# An antibody interface on an HNH domain-containing protein

The surface this antibody Fv covers on its target, an HNH domain-containing protein, is built from three stretches: an arginine pair leading into a short helix, a mostly polar central loop, and the glycine-rich C-terminal tail.

Target: MAFSEDIVSQAWKRAGGKCECRRSICGHSGRCNKTLLWGSRGADTEYGWEVHHINSDGPDSLSNCEILCQKCHKNTQSYGG

Starting design: VH: QVQLQESGPGLVKPSETLSLTCTVSGFSVSKYFSHWVRQAPGKGLEWLGVILSSGTTYYNTPFTSRLTISVDTSKNQFSLKLSSVTAADTAVYYCARNEKEVIAHWGQGTLVTVSS VL: EIVLTQSPDFQSVTPKEKVTITCRASQSVEMYLHWYQQKPDQSPKLLIKHISWPVSGIPSRFSGSGSGTDFTLTINSLEAEDAATYYCQQDLNLPPTFGQGTKLEIK

Here is the predicted structure of the unmutated complex.
Amino acid sequence: MAFSEDIVSQAWKRAGGKCECRRSICGHSGRCNKTLLWGSRGADTEYGWEVHHINSDGPDSLSNCEILCQKCHKNTQSYGG
Amino acid sequence: QVQLQESGPGLVKPSETLSLTCTVSGFSVSKYFSHWVRQAPGKGLEWLGVILSSGTTYYNTPFTSRLTISVDTSKNQFSLKLSSVTAADTAVYYCARNEKEVIAHWGQGTLVTVSS
Amino acid sequence: EIVLTQSPDFQSVTPKEKVTITCRASQSVEMYLHWYQQKPDQSPKLLIKHISWPVSGIPSRFSGSGSGTDFTLTINSLEAEDAATYYCQQDLNLPPTFGQGTKLEIK
Repeated sequence: MAFSEDIVSQAWKRAGGKCECRRSICGHSGRCNKTLLWGSRGADTEYGWEVHHINSDGPDSLSNCEILCQKCHKNTQSYGG
Repeated sequence: QVQLQESGPGLVKPSETLSLTCTVSGFSVSKYFSHWVRQAPGKGLEWLGVILSSGTTYYNTPFTSRLTISVDTSKNQFSLKLSSVTAADTAVYYCARNEKEVIAHWGQGTLVTVSS
Repeated sequence: EIVLTQSPDFQSVTPKEKVTITCRASQSVEMYLHWYQQKPDQSPKLLIKHISWPVSGIPSRFSGSGSGTDFTLTINSLEAEDAATYYCQQDLNLPPTFGQGTKLEIK
């Protein structure tokens, strides 16, 4: 299961180039908003980011798509491996 | 298969420290978030705290001064210590782990009674 | 802290009836709302995650719906084995919180 590039592009535009995580267990109050760079997609670097399914069993839809900085993304991997 | 099992004393005297261990199997405790939840007899579920795979801990506000959650990776265990207990701390204590972003795997629970 | 308020606290129900349990959040939890079933003397069991997504192995009579602050768990045709206490739970904000529970008993 993978998001289409159209969905990723829409999610990136919605995110405004910033991490969208709102889960406070990741160590932030409200939305994370860490600045990201488009060209750093998938890179484990300061401005790197990943595309994440909010519900790992859910659809490849925009509403189930979340742009995450590497810190927040690593926390989701601890949730499901 | 994923399993969690609580162990520890079932009776604790007031003012002492409640100490429980969760022994896990089917996964590495270092790779997941480890939660403690309790339930007073006849009451609802109360989240106590979590230790993240990073070692960072978060505790529910009423417990921040009394609660310690820790992990022992060599034994594949995590633990709870709750100091200065009173009768209000009598409850079934569950250890739990997230699965696919949600708390999904629970131990069977262990009753701890705080009584003189 | 996000308070989840369930309704009703208790309901005595007849098998094969449709049962609806509601959960209201004190502020939006977005889609981070889950439902658990707890049978007597058992650990909680995850039924529905992220509002409406049943966990593998959950009978099709269970469904979830809602958005934002208002959520519903529906048991479409109650079975005797569904006698249990049901909890909603949010994990958007720390601390994660549970509703007070809704106990279903069989008439």

Every structure here, and every gain, loss or lack of change in binding, is a computational estimate rather than a measurement. Binder residues carry H: or L: for the heavy or light chain, target residues have no prefix, and numbering is sequential along each chain. Each step is compared with the baseline, the best design so far.

## Ile54 and the Arg22–Ile25 segment

Step 1 makes L:Met31Phe in CDR-L1, where methionine rests against Ile54. This edit is predicted to weaken binding and is dropped. Phenylalanine still meets Ile54, so its rigid ring may simply fit less well than a flexible chain.

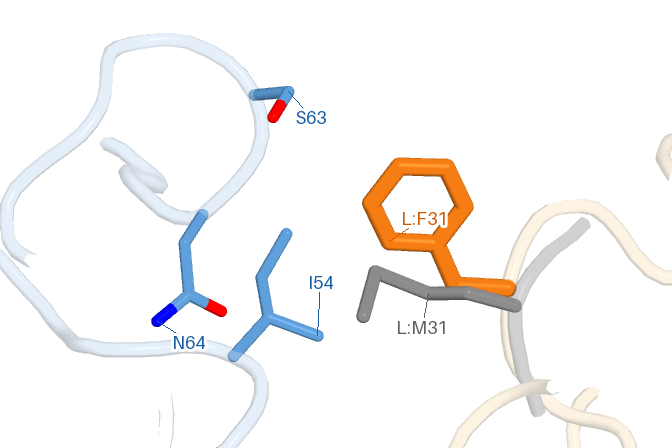
L:Met31Phe near Ile54, Ser63 and Asn64, with the old side chain gray, the new one orange and target residues blue. In every panel, a dashed line is a polar contact in that particular model; the discussion ignores those that don't recur across predictions.

Step 2 combines L:Glu30Tyr, L:Asp91Ile and L:Leu92Ala. The glutamate forms a salt bridge with Arg22, the aspartate grazes Arg23, and the leucine lies against Arg22 while hydrogen-bonding to Ser24, backbone to backbone. Computed for this set: far weaker binding, so the baseline stands. No reliable pose emerges. Removing two acids beside two arginines is a plausible cause, though no edit is isolated.

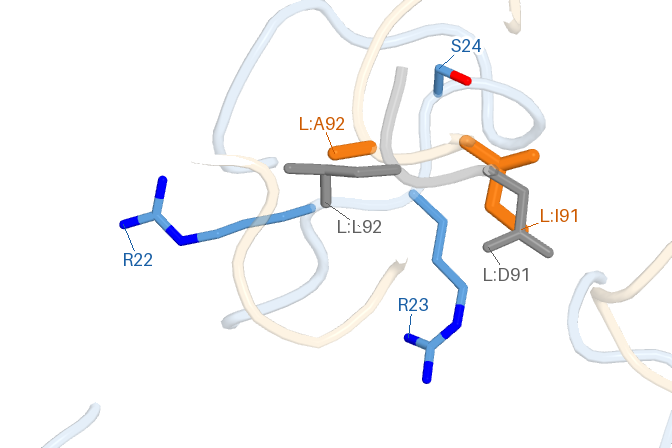
L:Leu92Ala and L:Asp91Ile beside Arg22, Arg23 and Ser24.

Step 3 makes H:Val50Met in CDR-H2, where valine only brushes Ile25. The variant loses much of its predicted affinity and is set aside. The complex cannot be modelled with confidence; perhaps the longer chain crowds the residues surrounding Ile25.

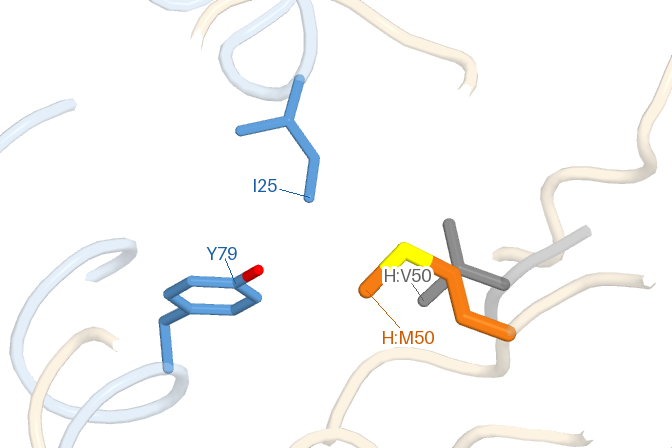
H:Val50Met with Ile25 and Tyr79.

Step 4 assesses L:Leu92Glu, replacing the CDR-L3 leucine that lies along Arg22. Its predicted binding is far weaker than that of the baseline, which stays. There is no dependable pose to inspect, but the result suggests that nonpolar packing matters more here than an added opposite charge.

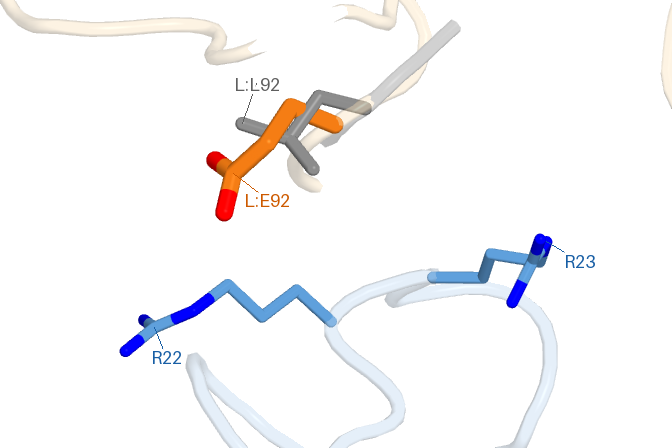
L:Leu92Glu beside Arg22 and Arg23.

Step 5 joins H:Tyr32Phe, H:Leu52Tyr and L:Leu94Pro. The tyrosine contacts Tyr79 and Gly80, both leucines touch Ile25, and L:Leu94 also makes a backbone hydrogen bond to Ser24. These edits are predicted to weaken binding greatly and are discarded. The pose is uncertain. Proline's lack of an amide hydrogen and the extra bulk near Ile25 are both possible causes.

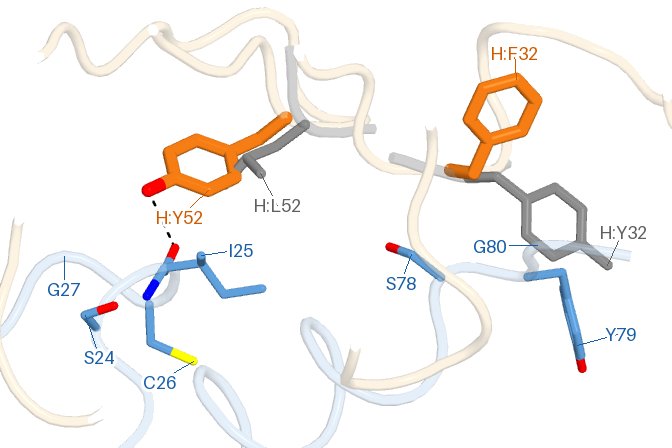
H:Tyr32Phe and H:Leu52Tyr with Ser24 to Gly27 and Ser78 to Gly80.

## Arg23 and the target's tail

Step 6 makes L:Tyr32Phe in CDR-L1, where tyrosine sits against Arg23 and Ile54 and hydrogen-bonds to the arginine. Computed for this edit: tighter binding, making it the baseline. The ring keeps both packing contacts, H:Glu101 gains a salt bridge with Arg23 and contact with Thr76, and L:Trp53 trades Pro59 for Asp57. Losing the hydroxyl may free Arg23 for a charged partner.

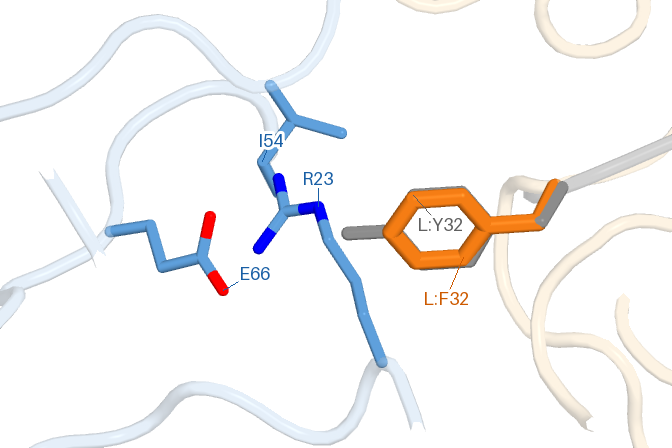
L:Tyr32Phe with Arg23, Ile54 and Glu66.

Step 7 combines H:Tyr32Ser, H:Ser53Thr and L:Val55Leu. In this baseline the tyrosine only grazes Ser78, the serine hydrogen-bonds to it, and the valine has no stable target contact. The variant gains predicted affinity, and all three edits carry forward. H:Ser32 skims Tyr79 and Gly80 while the other two make no lasting contact, so the contacts do not explain the gain.

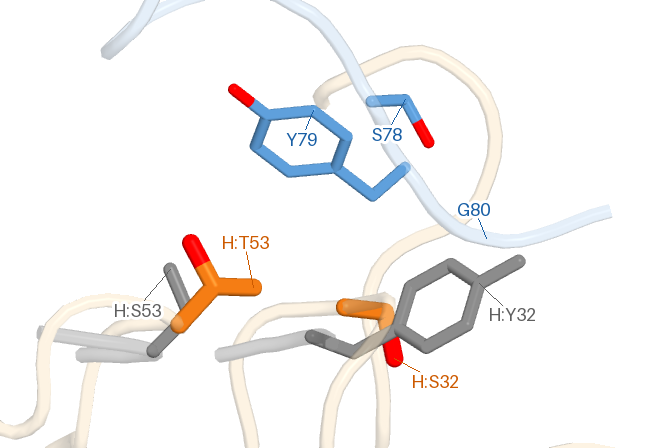
H:Tyr32Ser and H:Ser53Thr near Ser78, Tyr79 and Gly80.

## The Ile25 cluster and CDR-H3

Step 8 assesses H:Phe33Pro in CDR-H1, where the ring presses on Ile25. Its modelled binding is far weaker than the baseline's, and it is dropped. Proline scarcely reaches Ile25 and Asn75, and H:Glu101 leaves Arg23, His52 and Thr76 for the Ser56 backbone. The ring probably supports the wider interface as well as covering Ile25.

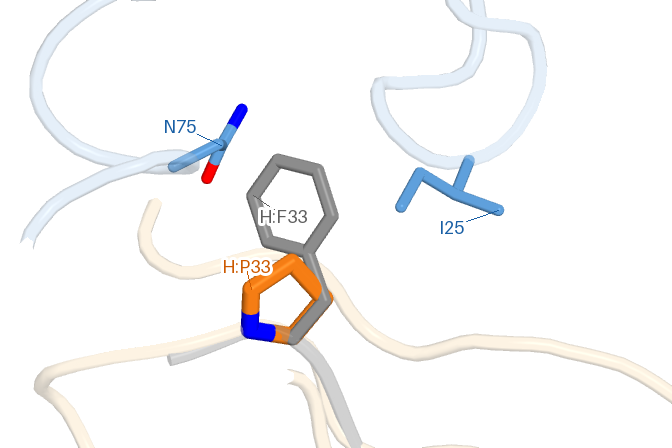
H:Phe33Pro near Ile25 and Asn75, with the old binder laid onto the new pose.

Step 9 makes H:Glu101Asp, L:Met31Gly and L:Trp53Phe. The glutamate engages Arg23, His52 and Thr76, the methionine touches Ile54, and the tryptophan covers Asn55, Asp57 and Gly58. Together the edits are predicted to weaken binding, and none is kept. Aspartate instead hydrogen-bonds to Ser56 and touches Tyr79, glycine loses Ile54, and phenylalanine retains only Asp57. Each replacement is smaller, so lost reach may be the common problem.

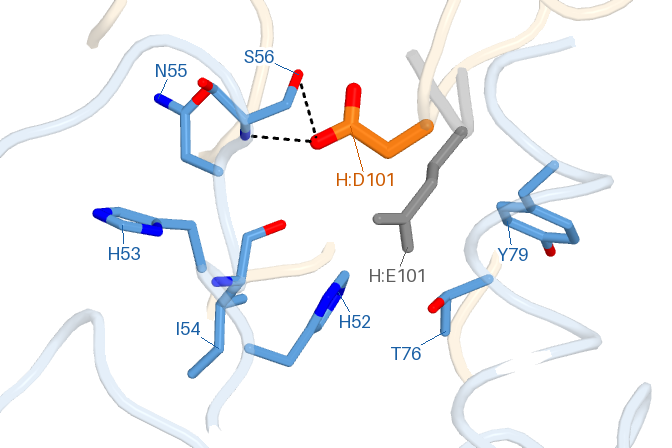
H:Glu101Asp with His52 to Ser56, Thr76 and Tyr79.

Step 10 changes three residues that contact Ile25, through H:Phe33Leu, H:Tyr58Val and L:Leu94His. Computed for the trio: far weaker binding, leaving the baseline in place. H:Leu33 still reaches Ile25, but the valine meets Gly27 instead, the histidine touches only Ser24, and H:Leu52 loses Ile25 too. The nonpolar enclosure appears to come apart, and H:Glu101 also loses Arg23 and His52.

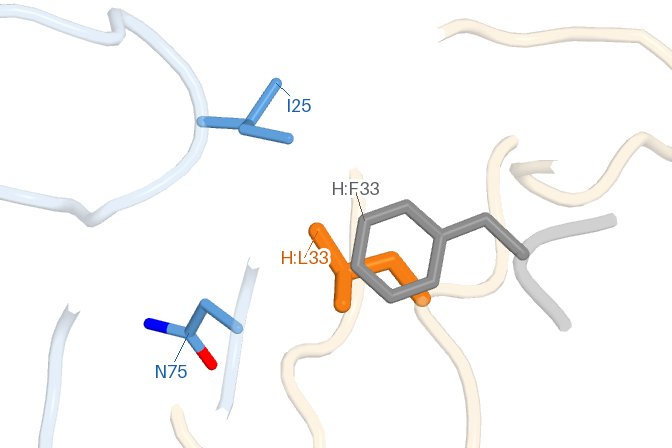
H:Phe33Leu beside Ile25 and Asn75.

Step 11 makes H:Ala104Lys at a CDR-H3 position with no stable target contact. The variant gains predicted affinity and becomes the baseline. Lysine makes no lasting contact either, so any effect is presumably indirect, perhaps through loop shape or charge.

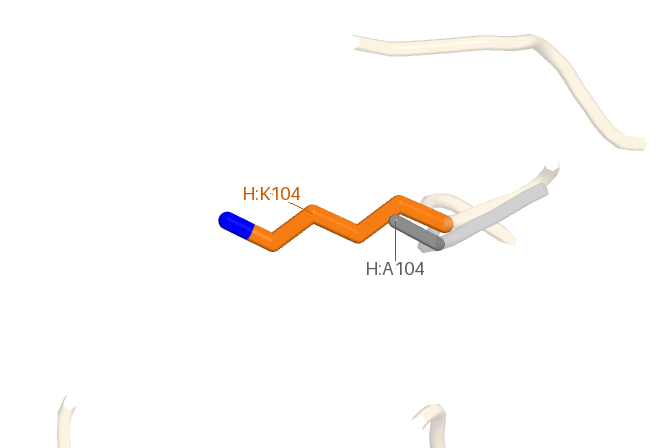
H:Ala104Lys, with no target residue close enough to draw.

Step 12 assesses H:Leu52Asp, L:Met31Tyr and L:Leu94Ile, whose original residues touch Ile25, Ile54, and both Ser24 and Ile25, respectively. Predicted binding is far weaker than that of the baseline, which is retained. L:Ile94 preserves its contacts, but the aspartate and tyrosine hold none, and L:Phe32 and L:His50 lose Ile54. Poorer cover of both target isoleucines is the likely cost.

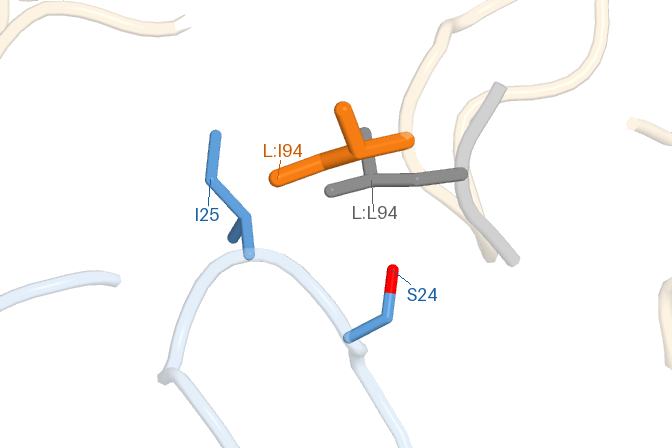
L:Leu94Ile beside Ser24 and Ile25.

## CDR-H1, CDR-L1 and their surroundings

Step 13 combines H:Lys31His, H:Ser32Tyr and L:Leu94Gln. The two heavy-chain residues lightly touch the tail, while the leucine lies against Ser24 and Ile25. These edits are expected to weaken binding and are not adopted. Histidine grazes Ser78, tyrosine meets Gly80, and glutamine keeps Ile25 and the backbone bond but loses packing against Ser24. New hydrogen bonds elsewhere to Ser78 and Tyr79 apparently fail to compensate, though the responsible edit is unclear.

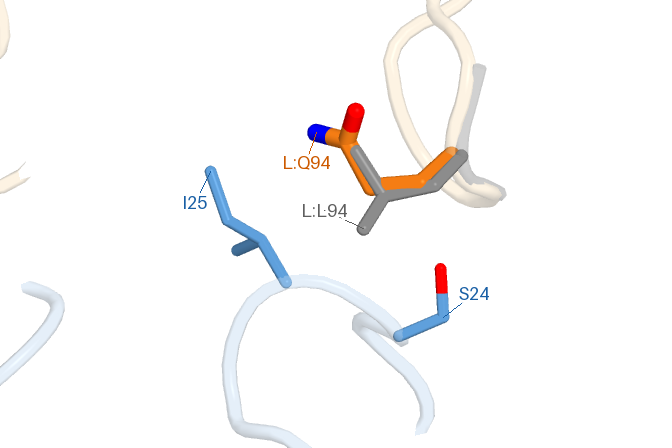
L:Leu94Gln beside Ser24 and Ile25.

Step 14 makes L:Met31Leu, again replacing the methionine against Ile54. Computed for this edit: weaker binding, so methionine stays. Leucine keeps the contact, as phenylalanine does, suggesting that an unbranched shape matters beyond hydrophobicity alone.

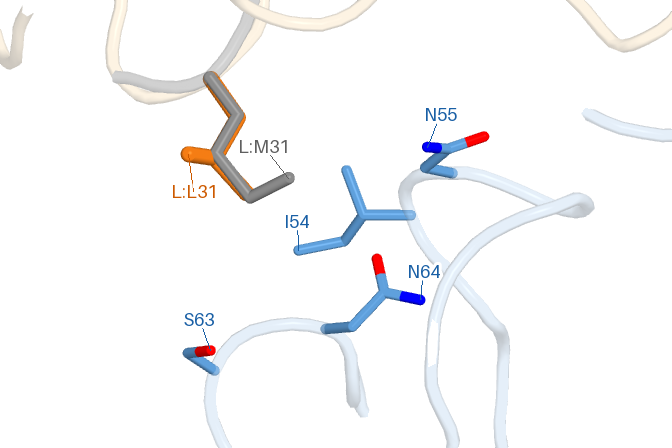
L:Met31Leu with Ile54, Asn55, Ser63 and Asn64.

Step 15 makes H:Ser32Gly, where serine skims Tyr79 and Gly80. The variant roughly keeps its predicted affinity, and the baseline is unchanged. Glycine brushes Ser78, which H:Phe33 and H:Thr53 now contact. The serine side chain probably contributes little directly.

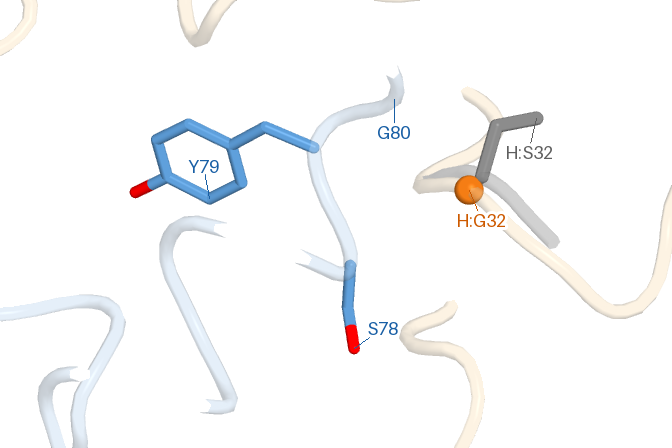
H:Ser32Gly near Ser78, Tyr79 and Gly80.

Step 16 assesses L:Glu30Asp, L:Phe32Tyr and L:Trp53Tyr. The glutamate pairs with Arg22, the phenylalanine contacts Arg23 and Ile54, and the tryptophan spans Asn55, Asp57 and Gly58. Modelled binding is far weaker than the baseline's, and the set is dropped. The shorter acid loses its salt bridge, L:Tyr32 hydrogen-bonds to Arg23 again, and L:Tyr53 exchanges Asp57 for Pro59. Step 6 suggests that the restored hydroxyl accounts for some of the loss.

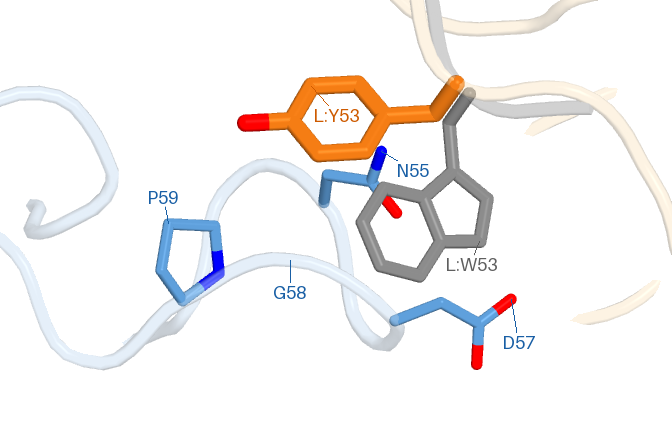
L:Trp53Tyr with Asn55, Asp57, Gly58 and Pro59.

## The whole interface

The best design is that of step 11, carrying L:Tyr32Phe, H:Tyr32Ser, H:Ser53Thr, L:Val55Leu and H:Ala104Lys. Its interface is modelled with confidence, and its predicted binding is far stronger than the starting design's.

Final design: VH: QVQLQESGPGLVKPSETLSLTCTVSGFSVSKSFSHWVRQAPGKGLEWLGVILTSGTTYYNTPFTSRLTISVDTSKNQFSLKLSSVTAADTAVYYCARNEKEVIKHWGQGTLVTVSS VL: EIVLTQSPDFQSVTPKEKVTITCRASQSVEMFLHWYQQKPDQSPKLLIKHISWPLSGIPSRFSGSGSGTDFTLTINSLEAEDAATYYCQQDLNLPPTFGQGTKLEIK

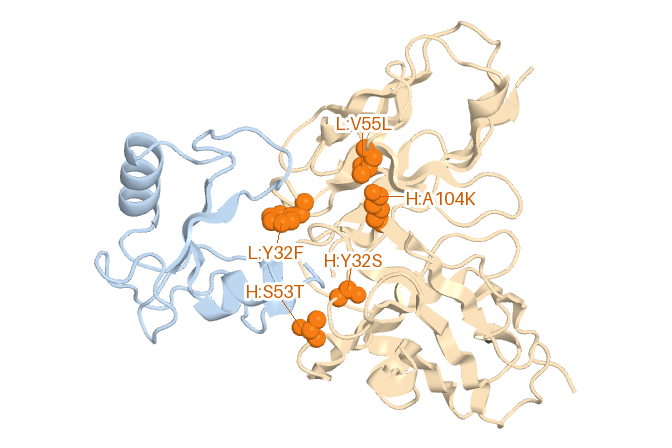
The final complex, with the target pale blue, the binder pale orange and side chains that differ from the start as orange spheres.

The predictions favor nonpolar cover for both target isoleucines: H:Phe33, H:Leu52, H:Tyr58 and L:Leu94 around Ile25, and flexible L:Met31 with the rings of L:Phe32 and L:His50 against Ile54. They also favor long acidic side chains for the arginines, with L:Glu30 reaching Arg22 and H:Glu101 reaching Arg23 and His52. L:Leu92 and L:Leu94 hold Ser24 through backbone hydrogen bonds, H:Lys100 and L:Lys49 pair with Asp57, and the broad ring of L:Trp53 covers the central loop. At the margins, a small residue suffices in place of H:Tyr32, and H:Lys104 is preferred to alanine.

The same predictions argue against a hydroxyl on L:Phe32, an acid replacing L:Leu92, methionine replacing H:Val50, proline replacing H:Phe33, and leucine or phenylalanine replacing L:Met31. Less certainly, because those edits come in groups, they discourage shortening the glutamates or placing polar side chains around Ile25.